# Single and combined swaps in an antibody Fv against a DUF424 family protein

The target was a DUF424 family protein from Archaea.

Target sequence: MQKEKFIAWLKQFSHPVGHTIAACDLPLLGRTLTLNSNGKEISVNAGFYGGKKVTKDELIFHLKRGDFLNLIGQEVVTTAEEIGAAHKESKVFLSSENDEEVPHVQVYKMKI

Starting design, VH then VL, each chain numbered sequentially: VH: EVQLVESGGGLVKPGGSLKLSCAASGFTFSKYIMSWVRQTPEKRLEWVATIINDDSNKYYPDSVKGRFTISRDNAKNSLYLQMSSLRSEDTAMYYCARAEMTFGGMFLFDYWGQGTSVTVSS VL: EIVLTQSPALMAASPGEKVTITCSVSLSISTNGFFWYQQKSETSPKPWIYGTSNLVSGVPVRFSGSGSGTSYSLTISSMEAEDAATYYCQQFQSSPITFGGGTKLEIK

Computed backbone of the complex, before any changes:
């Protein structure tokens, strides 16, 4: 198992209907991305994603316990898909200024 | 185009009951958190109830807990509010509202219906 | 319960004036749990600003939001007639979800 390598920024929010886990890949914090579907600019704001750096194991711990997930980036989205916390079909794509494709997913873990 | 249309409001005596409905269209209803928010005659906005994606996760303020029940029928794209033991302070315009997760992990009421009026009077 | 107190309750502004509406929160909250709504007469509220400072799509750039902790504000850099409305602040950090009492903004 890889250890002590941080892969993501993570912040946790408690609110009236549960807990939200917001996480992004390390390089993405502070960047502005564009939602491919409508051109809306999305800031990967430190106030929303920039809580603490986490390892893959720590990320998995939080992804399993959160009620809602808000994830940006290949590392965090792939991890959520690997553990079954997100479905591949649920993600949307953002673009960087260099046309790099960045996955984004919002997950409601309650039964539909 | 997202649309929310409330119905079922009316005049009711204190202690009475009323069931409100909200018909949703233009989006995948079953994927969204839904809420009721009311506006009093004094124009104060008050949250009334929230239901996540099924009937097992429902939330209420203490002012209506035990008297109001939110429910949904995803097959009919419909949200409901069953109100009982109504009081004069329940007089309000009742809005159906959709909740959308923001990038900050909190929820925004992004679409509201036009409301249905409930008056509780002797 | 978190109480939001808006000030002023009523104000008027001429076209081109800078407008500032404040919302005081009874307990410190995170900026991502604070929201503004606009309501015009005889219509339902519309989302306006989320997470303290992020404009909802379609909101004119003359609007801005700021604040932290217990003190938040909505600013219009240059008042236009279409901005006449009632503005409500709202918190989504703690149960119950609560709204401010509203600020009615009129055009002179």
């Amino acid at each position: 198992m890889q250890k002590e390598k941080f892969i993501a920024w993570l912040k946790q929010f408690s609110h009236p209907v549960g807990h939200t886990i917001a996480a992004c890949d390390l390089p993405l914090l502070g960047r502005t991305l564009t939602l491919n579907s409508n051109g809306k600019e999305i800031s990967v704001n430190a106030g929303f994603y920039g809580g603490k750096k986490v390892t893959k194991d720590e990320l998995i711990f939080h992804l399993k316990r959160g009620d809602f997930l808000n994830l940006i980036g290949q590392e965090v989205v792939t991890t959520a898909e690997e553990i079954g916390a997100a479905h591949k079909e649920s993600k949307v794509f953002l673009s960087s200024e260099n046309d790099e494709e960045v996955p984004h997913v919002q997950v409601y873990k309650m039964k539909i | 185009e997202v649309q929310l249309v409330e119905s079922g409001g009316g005049l009711v005596k204190p202690g009475g009951s009323l069931k409100l409905s909200c018909a949703a269209s233009g989006f995948t209803f079953s994927k969204y958190i839904m809420s009721w928010v009311r506006q009093t005659p004094e124009k104060r906005l008050e949250w009334v109830a929230t239901i996540i994606n099924d009937d097992s996760n429902k939330y209420y303020p203490d002012s209506v807990k035990g008297r109001f029940t939110i429910s949904r029928d995803n097959a009919k794209n419909s949200l409901y509010l069953q109100m009982s033991s109504l009081r004069s302070e329940d007089t309000a315009m009742y809005y159906c509202a959709r909740a959308e997760m923001t990038f900050g992990g909190m929820f925004l009421f992004d679409y509201w219906g036009q409301g249905t009026s409930v008056t509780v009077s002797s | 319960e978190i109480v939001l107190t808006q000030s002023p309750a009523l104000m008027a502004a001429s076209p081109g004036e800078k407008v500032t509406i404040t919302c005081s929160v009874s307990l410190s909250i995170s900026t991502n749990g604070f929201f503004w709504y606009q309501q015009k007469s005889e219509t339902s509220p519309k989302p306006w600003i989320y997470g303290t400072s992020n404009l909802v799509s379609g909101v004119p750039v003359r609007f801005s939001g700021s604040g932290s902790g217990t003190s938040y504000s909505l600013t219009i850099s240059s008042m236009e007639a279409e901005d006449a409305a009632t503005y409500y602040c709202q918190q989504f950090q703690s149960s119950p979800i609560t709204f401010g009492g509203g600020t009615k903004l009129e055009i002179k």

Every structure and every effect on binding described here was computed; nothing was measured.

## VH Phe107Ser

The first candidate carried one swap, Phe107Ser, in CDR-H3 of the VH. It ranked lower than the starting design, which remained the reference. Phe107 had lain against the target's His15, Val17, Phe68 and Tyr108, whereas Ser107 could not be placed reliably in the model. The likely reason is that a small, polar serine cannot replace the broad nonpolar surface of a phenylalanine among these residues.

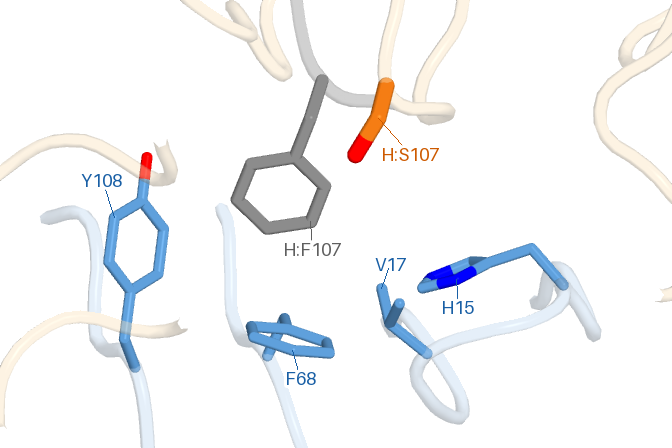
Close-up of VH Phe107Ser with the target's His15, Val17, Phe68 and Tyr108; the old side chain is gray, the new one orange and the target's residues blue. Dashes in these pictures mark polar contacts in a single prediction; the discussion ignores those that don't recur across predictions.

## VH Gly105Ala

Gly105Ala, also in CDR-H3, was predicted to be advantageous, and the swap was carried forward into a new reference. The backbone of Gly105 had hydrogen-bonded to the target's Thr20. In the new model that bond was absent, and Ala105 made only slight contact with the target's Phe48. These contacts do not explain the gain.

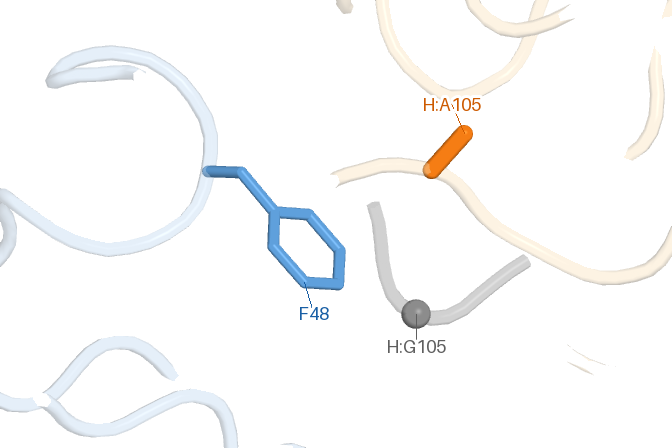
Close-up of VH Gly105Ala with the target's Phe48, the old binder laid onto the new pose.

## VH Thr102Met

With Thr102Met in CDR-H3, predicted binding was about the same, and the reference kept Thr102. The threonine's backbone had hydrogen-bonded to the target's Asn70; Met102 lost that bond and came only marginally close to the same residue. Since the original contact did not involve the side chain, a change of side chain may have mattered little here.

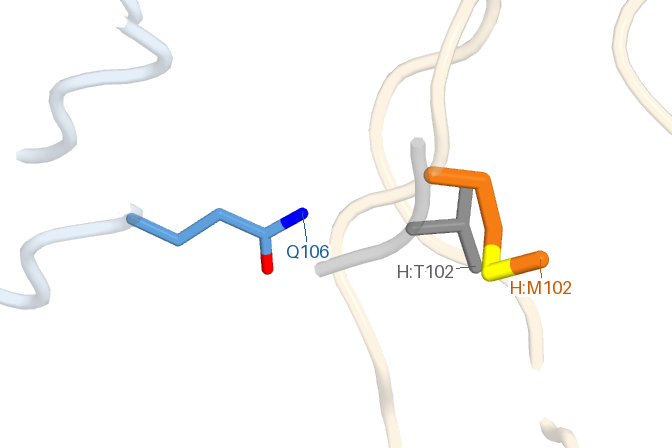
Close-up of VH Thr102Met with the target's Gln106.

## VH Ile52Tyr

In CDR-H2, Ile52Tyr was predicted to diminish binding, so Ile52 stayed. The isoleucine had rested against the target's Val17, Phe68 and Met110. Tyr52 kept the first two and added a side-chain hydrogen bond to the backbone of Val17, but lost Met110. The new polar contact apparently did not make up for the lost nonpolar one.

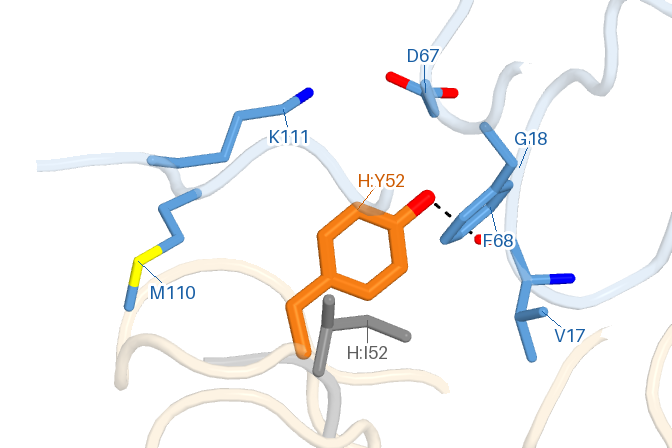
Close-up of VH Ile52Tyr with the target's Val17, Gly18, Asp67, Phe68, Met110 and Lys111.

## VH Lys31Thr and Gly104Leu with VL Tyr50Val

This candidate combined Lys31Thr in CDR-H1, Gly104Leu in CDR-H3 and Tyr50Val in the VL framework. Its predicted affinity fell far below that of the reference, and none of the three was kept. VL Tyr50 had hydrogen-bonded to the target's Lys40, a bond that valine, having no polar side-chain group, cannot make. Leu104 held no lasting contact with the target, and position 31 stayed on the fringe near Tyr108 with either residue. VL Phe92 also lost its contact with the target's Val17. The share of each swap in the fall cannot be separated.

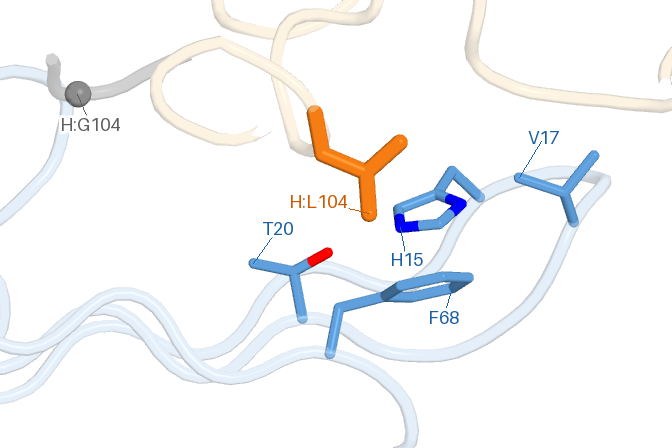
Close-up of VH Gly104Leu with the target's His15, Val17, Thr20 and Phe68, the old binder laid onto the new pose.

## VH Ile52Ala and Tyr59Asp with VL Asn32Gly

Ile52Ala and Tyr59Asp, both in CDR-H2, were joined by Asn32Gly in CDR-L1. The candidate ranked lower, and the reference was unchanged. Ala52 retained only the target's Val17, losing Phe68 and Met110, while Asp59 moved from Val17 to Pro16. VL Asn32 had touched the target's Phe13 and Phe48 and hydrogen-bonded through its side chain to the backbone of Gly47; Gly32 kept only a backbone-to-backbone bond with Gly47. The whole pose shifted, costing VL Phe92 its contacts with His15 and Pro16. Smaller side chains at positions 52 and 32 probably left less nonpolar contact, though the swaps were not tested apart.

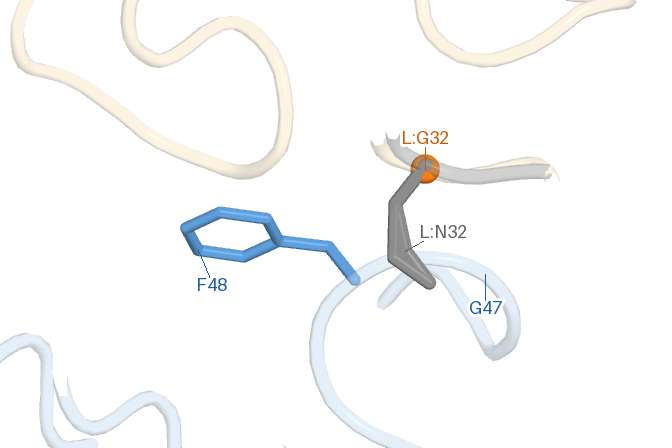
Close-up of VL Asn32Gly with the target's Gly47 and Phe48, the old binder laid onto the new pose.

## VH Asn57Arg

Asn57Arg in CDR-H2 was predicted to boost binding and was carried forward. Asn57 had made no lasting contact, whereas Arg57 formed a salt bridge with the target's Asp67. The pairing of opposite charges is the probable source of the gain. Nearby, the side chain of Asp54 gained a hydrogen bond to the backbone of the target's Lys111, while Ile52 lost its contact with Val17.

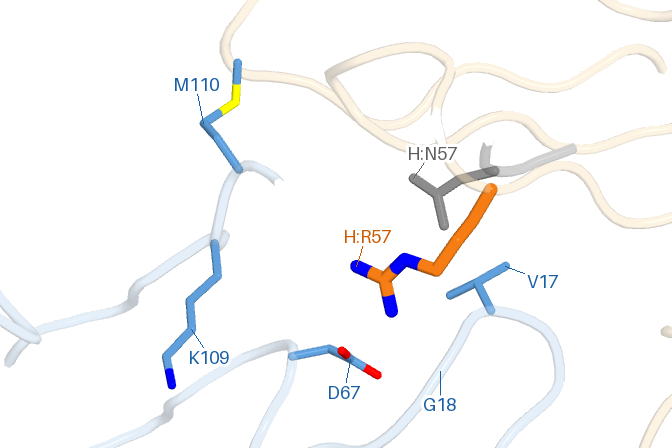
Close-up of VH Asn57Arg with the target's Val17, Gly18, Asp67, Lys109 and Met110.

## VL Ser30Thr, Asn32Asp and Ser94Thr

Three VL swaps came together: Ser30Thr and Asn32Asp in CDR-L1, and Ser94Thr in CDR-L3. The combination was predicted to be strongly damaging, and the reference stood. Asp32 gained a salt bridge with the target's Lys11 and touched Phe13, but gave up Phe48 and the bond to the backbone of Gly47. Positions 30 and 94 related to the target much as before. Across the interface, VH Met101 lost Leu69 and Gln106, and VH Thr102 lost its backbone bond to Asn70. A new charge pair evidently did not offset the combined losses, whichever swap caused them.

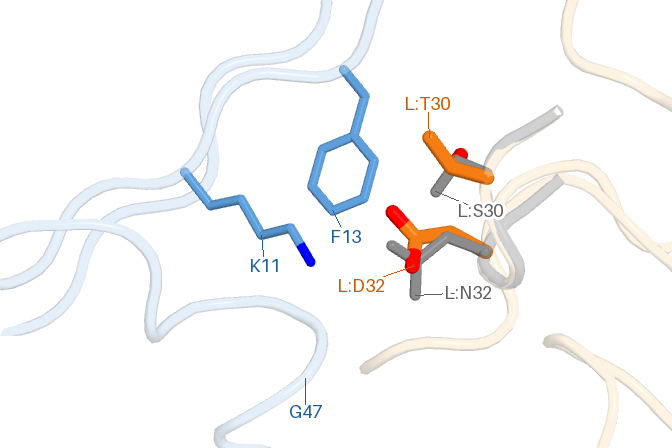
Close-up of VL Asn32Asp and Ser30Thr with the target's Lys11, Phe13 and Gly47, the old binder laid onto the new pose.

## VH Ser56Asn and Phe107Tyr with VL Asn32Tyr

Here Ser56Asn in CDR-H2 and Phe107Tyr in CDR-H3 accompanied Asn32Tyr in CDR-L1. Predicted binding was far weaker, and all three were dropped. Tyr107 kept only the target's Val17 of the four residues Phe107 had touched. Asn56 merely grazed Lys111, which Ser56 had contacted firmly. VL Tyr32 reached Phe13 and Gly47 but lost Phe48. At position 107, the added hydroxyl may have suited the nonpolar surroundings poorly, but the fall belongs to the combination.

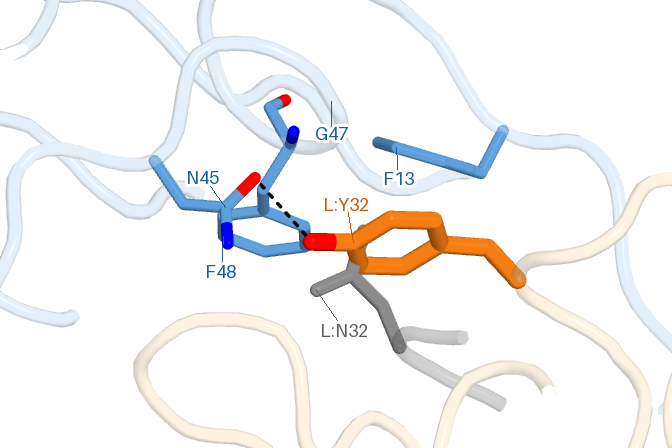
Close-up of VL Asn32Tyr with the target's Phe13, Asn45, Gly47 and Phe48.

## VH Tyr59Glu, Met101Arg and Phe103Tyr

Tyr59Glu in CDR-H2 was combined with Met101Arg and Phe103Tyr in CDR-H3. This candidate ranked far lower, leaving the reference as it was. Met101 had lain against the target's Phe68, Leu69, Asn70, Gln106 and Tyr108; Arg101 kept only a backbone hydrogen bond to Gln106. Glu59 lost the side-chain bond to the backbone of Val17 and most of its contact there. Tyr103 held Ile42 and His104 but lost Ile72 and Leu94. Charged side chains probably fit poorly where Met101 and Tyr59 had made nonpolar contact, although no single swap can be blamed.

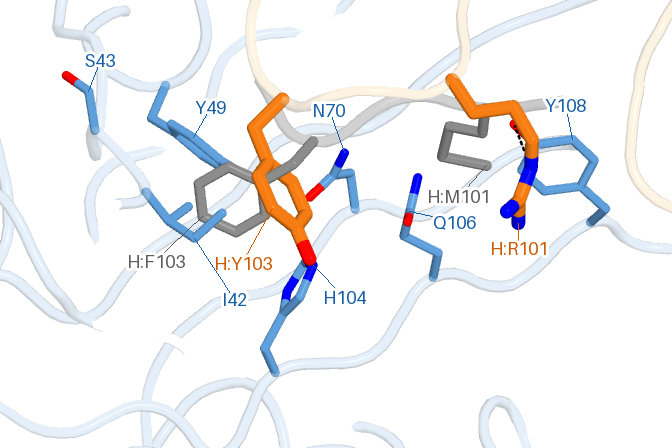
Close-up of VH Phe103Tyr and Met101Arg with the target's Ile42, Ser43, Tyr49, Asn70, His104, Gln106 and Tyr108.

## VH Phe103Ile and Met106Leu with VL Gln93Asp

Phe103Ile and Met106Leu in CDR-H3 were paired with Gln93Asp in CDR-L3. Predicted affinity rose, and all three swaps entered the reference. Leu106 touched the target's Phe13, His15, Thr20 and Phe48, where Met106 had reached Phe13 alone. Ile103 kept Ile42 and His104 but not Ile72 or Leu94, and the backbone of Gly104 gained hydrogen bonds to Asn45 and Tyr49. VL Asp93 stayed as loosely placed near Ser14, His15 and Pro16 as Gln93 had been. The wider nonpolar contact of Leu106 is a plausible contributor, but the gain was shared by three swaps.

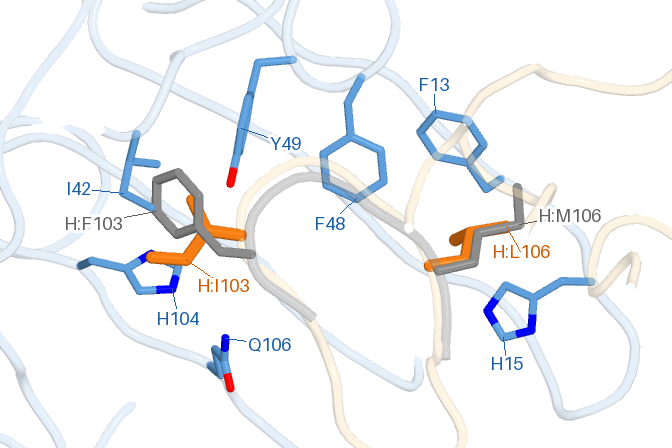
Close-up of VH Phe103Ile and Met106Leu with the target's Phe13, His15, Ile42, Phe48, Tyr49, His104 and Gln106.

## VH Lys31Leu, Thr50Tyr and Leu106Ile

This candidate placed Lys31Leu in CDR-H1, Thr50Tyr in CDR-H2 and Leu106Ile in CDR-H3. It was predicted to be severely damaging, and the reference was retained. None of the three new side chains could be positioned with confidence. What stood to be lost was Thr50's contact with the target's Val17 and the four contacts of Leu106; Lys31 had been peripheral. Tyrosine is much larger than threonine and may not have fitted, but the model does not show which swap did the harm.

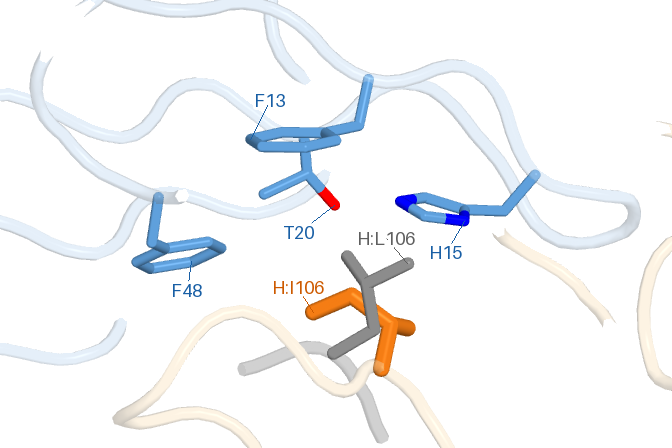
Close-up of VH Leu106Ile with the target's Phe13, His15, Thr20 and Phe48.

## VL Leu55Phe

Leu55Phe in CDR-L2 was predicted to weaken binding, and Leu55 was kept. The residue's backbone hydrogen bond to the target's Lys40 was present before and after, and VH Asp54 even gained contact with Lys111. The contacts therefore do not account for the lower rank.

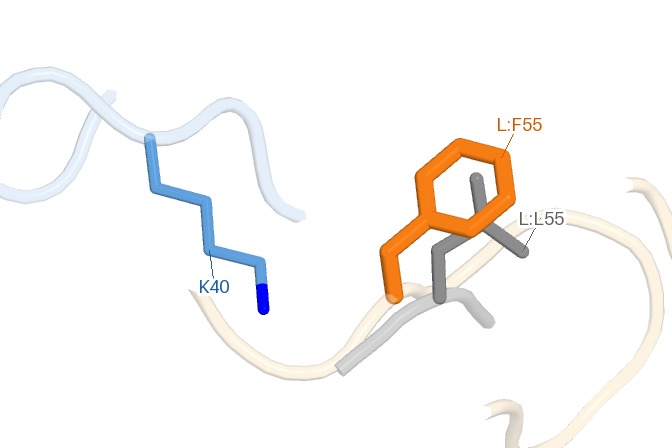
Close-up of VL Leu55Phe with the target's Lys40.

## VH Ile33Leu and Ala105Pro with VL Asn32Ser

Ile33Leu in CDR-H1, Ala105Pro in CDR-H3 and Asn32Ser in CDR-L1 were tried together. Predicted affinity dropped sharply, and the reference did not change. Leu33 exchanged the target's Tyr108 for Val17 while keeping Phe68, and Pro105 had no lasting contact. VL Ser32 retained Phe13 but lost Phe48 and the bond to the backbone of Gly47, perhaps because serine is smaller than asparagine. VH Arg57, Ile103 and Gly104 each lost a contact as well, so the cause remains unassigned.

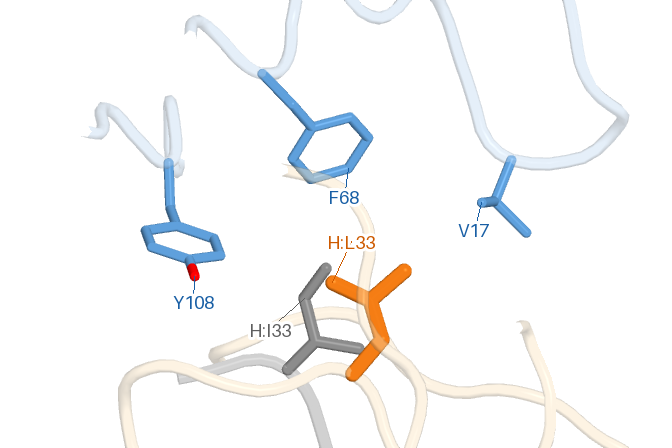
Close-up of VH Ile33Leu with the target's Val17, Phe68 and Tyr108.

## VL Asp93Ser

Asp93Ser in CDR-L3 was predicted to be tolerated, with no real change in rank, and Asp93 stayed in the reference. Both residues sat loosely near the target's Ser14, His15 and Pro16. The negative charge at this position thus seemed to carry little weight.

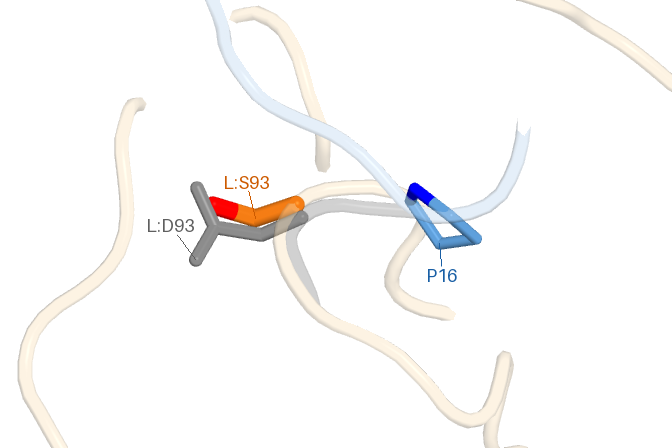
Close-up of VL Asp93Ser with the target's Pro16.

## VL Asn32Ala

With Asn32Ala in CDR-L1, the candidate ranked higher, and the swap was carried forward. Ala32 kept contact with the target's Phe13 and Phe48 but gave up the side-chain hydrogen bond to the backbone of Gly47. A small nonpolar side chain probably suits a place beside two phenylalanines better than a polar one, even at the cost of that bond.

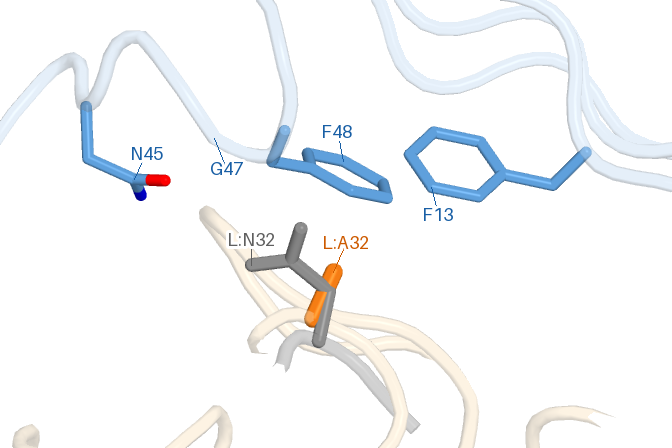
Close-up of VL Asn32Ala with the target's Phe13, Asn45, Gly47 and Phe48.

## The best design

The reference after Asn32Ala was the best design overall, and it ranked far above the starting design in the predictions. It carried Asn57Arg, Phe103Ile, Gly105Ala and Met106Leu in the VH, and Asn32Ala and Gln93Asp in the VL.

Final design, VH then VL: VH: EVQLVESGGGLVKPGGSLKLSCAASGFTFSKYIMSWVRQTPEKRLEWVATIINDDSRKYYPDSVKGRFTISRDNAKNSLYLQMSSLRSEDTAMYYCARAEMTIGALFLFDYWGQGTSVTVSS VL: EIVLTQSPALMAASPGEKVTITCSVSLSISTAGFFWYQQKSETSPKPWIYGTSNLVSGVPVRFSGSGSGTSYSLTISSMEAEDAATYYCQQFDSSPITFGGGTKLEIK

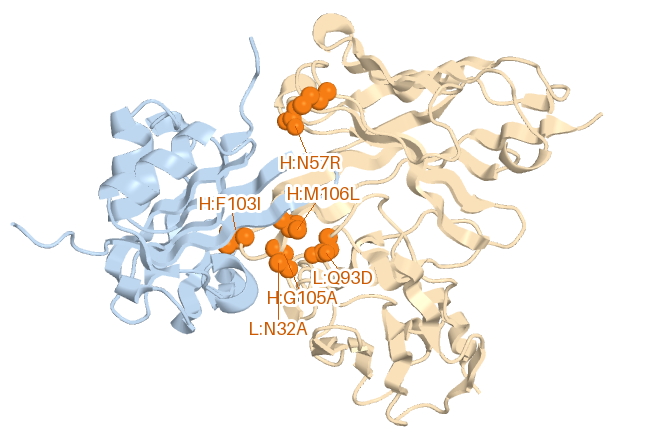
The whole final complex, with the target pale blue, the binder pale orange and the side chains that differ from the start shown as orange spheres.

## What this target wants from a binder

The predictions favored a nonpolar centre built mainly by the VH. Phe107 was its clearest anchor, against the target's His15, Val17, Phe68 and Tyr108: serine alone was harmful there, and tyrosine failed in a combination. Ile52 was also best left alone, since tyrosine lowered the rank by itself and alanine did so in company. Ile33, Met101 and Leu106 made further nonpolar contacts, but their replacements were tested only in groups, so the case for each is weaker.

At the edge, the predictions favored charge where a partner was waiting: Arg57 opposite the target's Asp67 was a gain in its own right. The salt bridge to Lys11 from VL position 32 came with a poor result, so a new charge pair was no guarantee. That position, facing Phe13 and Phe48, favored a small nonpolar alanine over asparagine; glycine, serine, aspartate and tyrosine all appeared in losing combinations.

Alanine was favored over glycine at VH position 105, for reasons the contacts did not reveal. VH position 102 and VL position 93 tolerated the changes tried singly, whereas VL Leu55 was better not enlarged to phenylalanine. The predictions advised against trimming or adding polarity to the central nonpolar side chains, and, more tentatively, against placing charge at VH positions 59 and 101.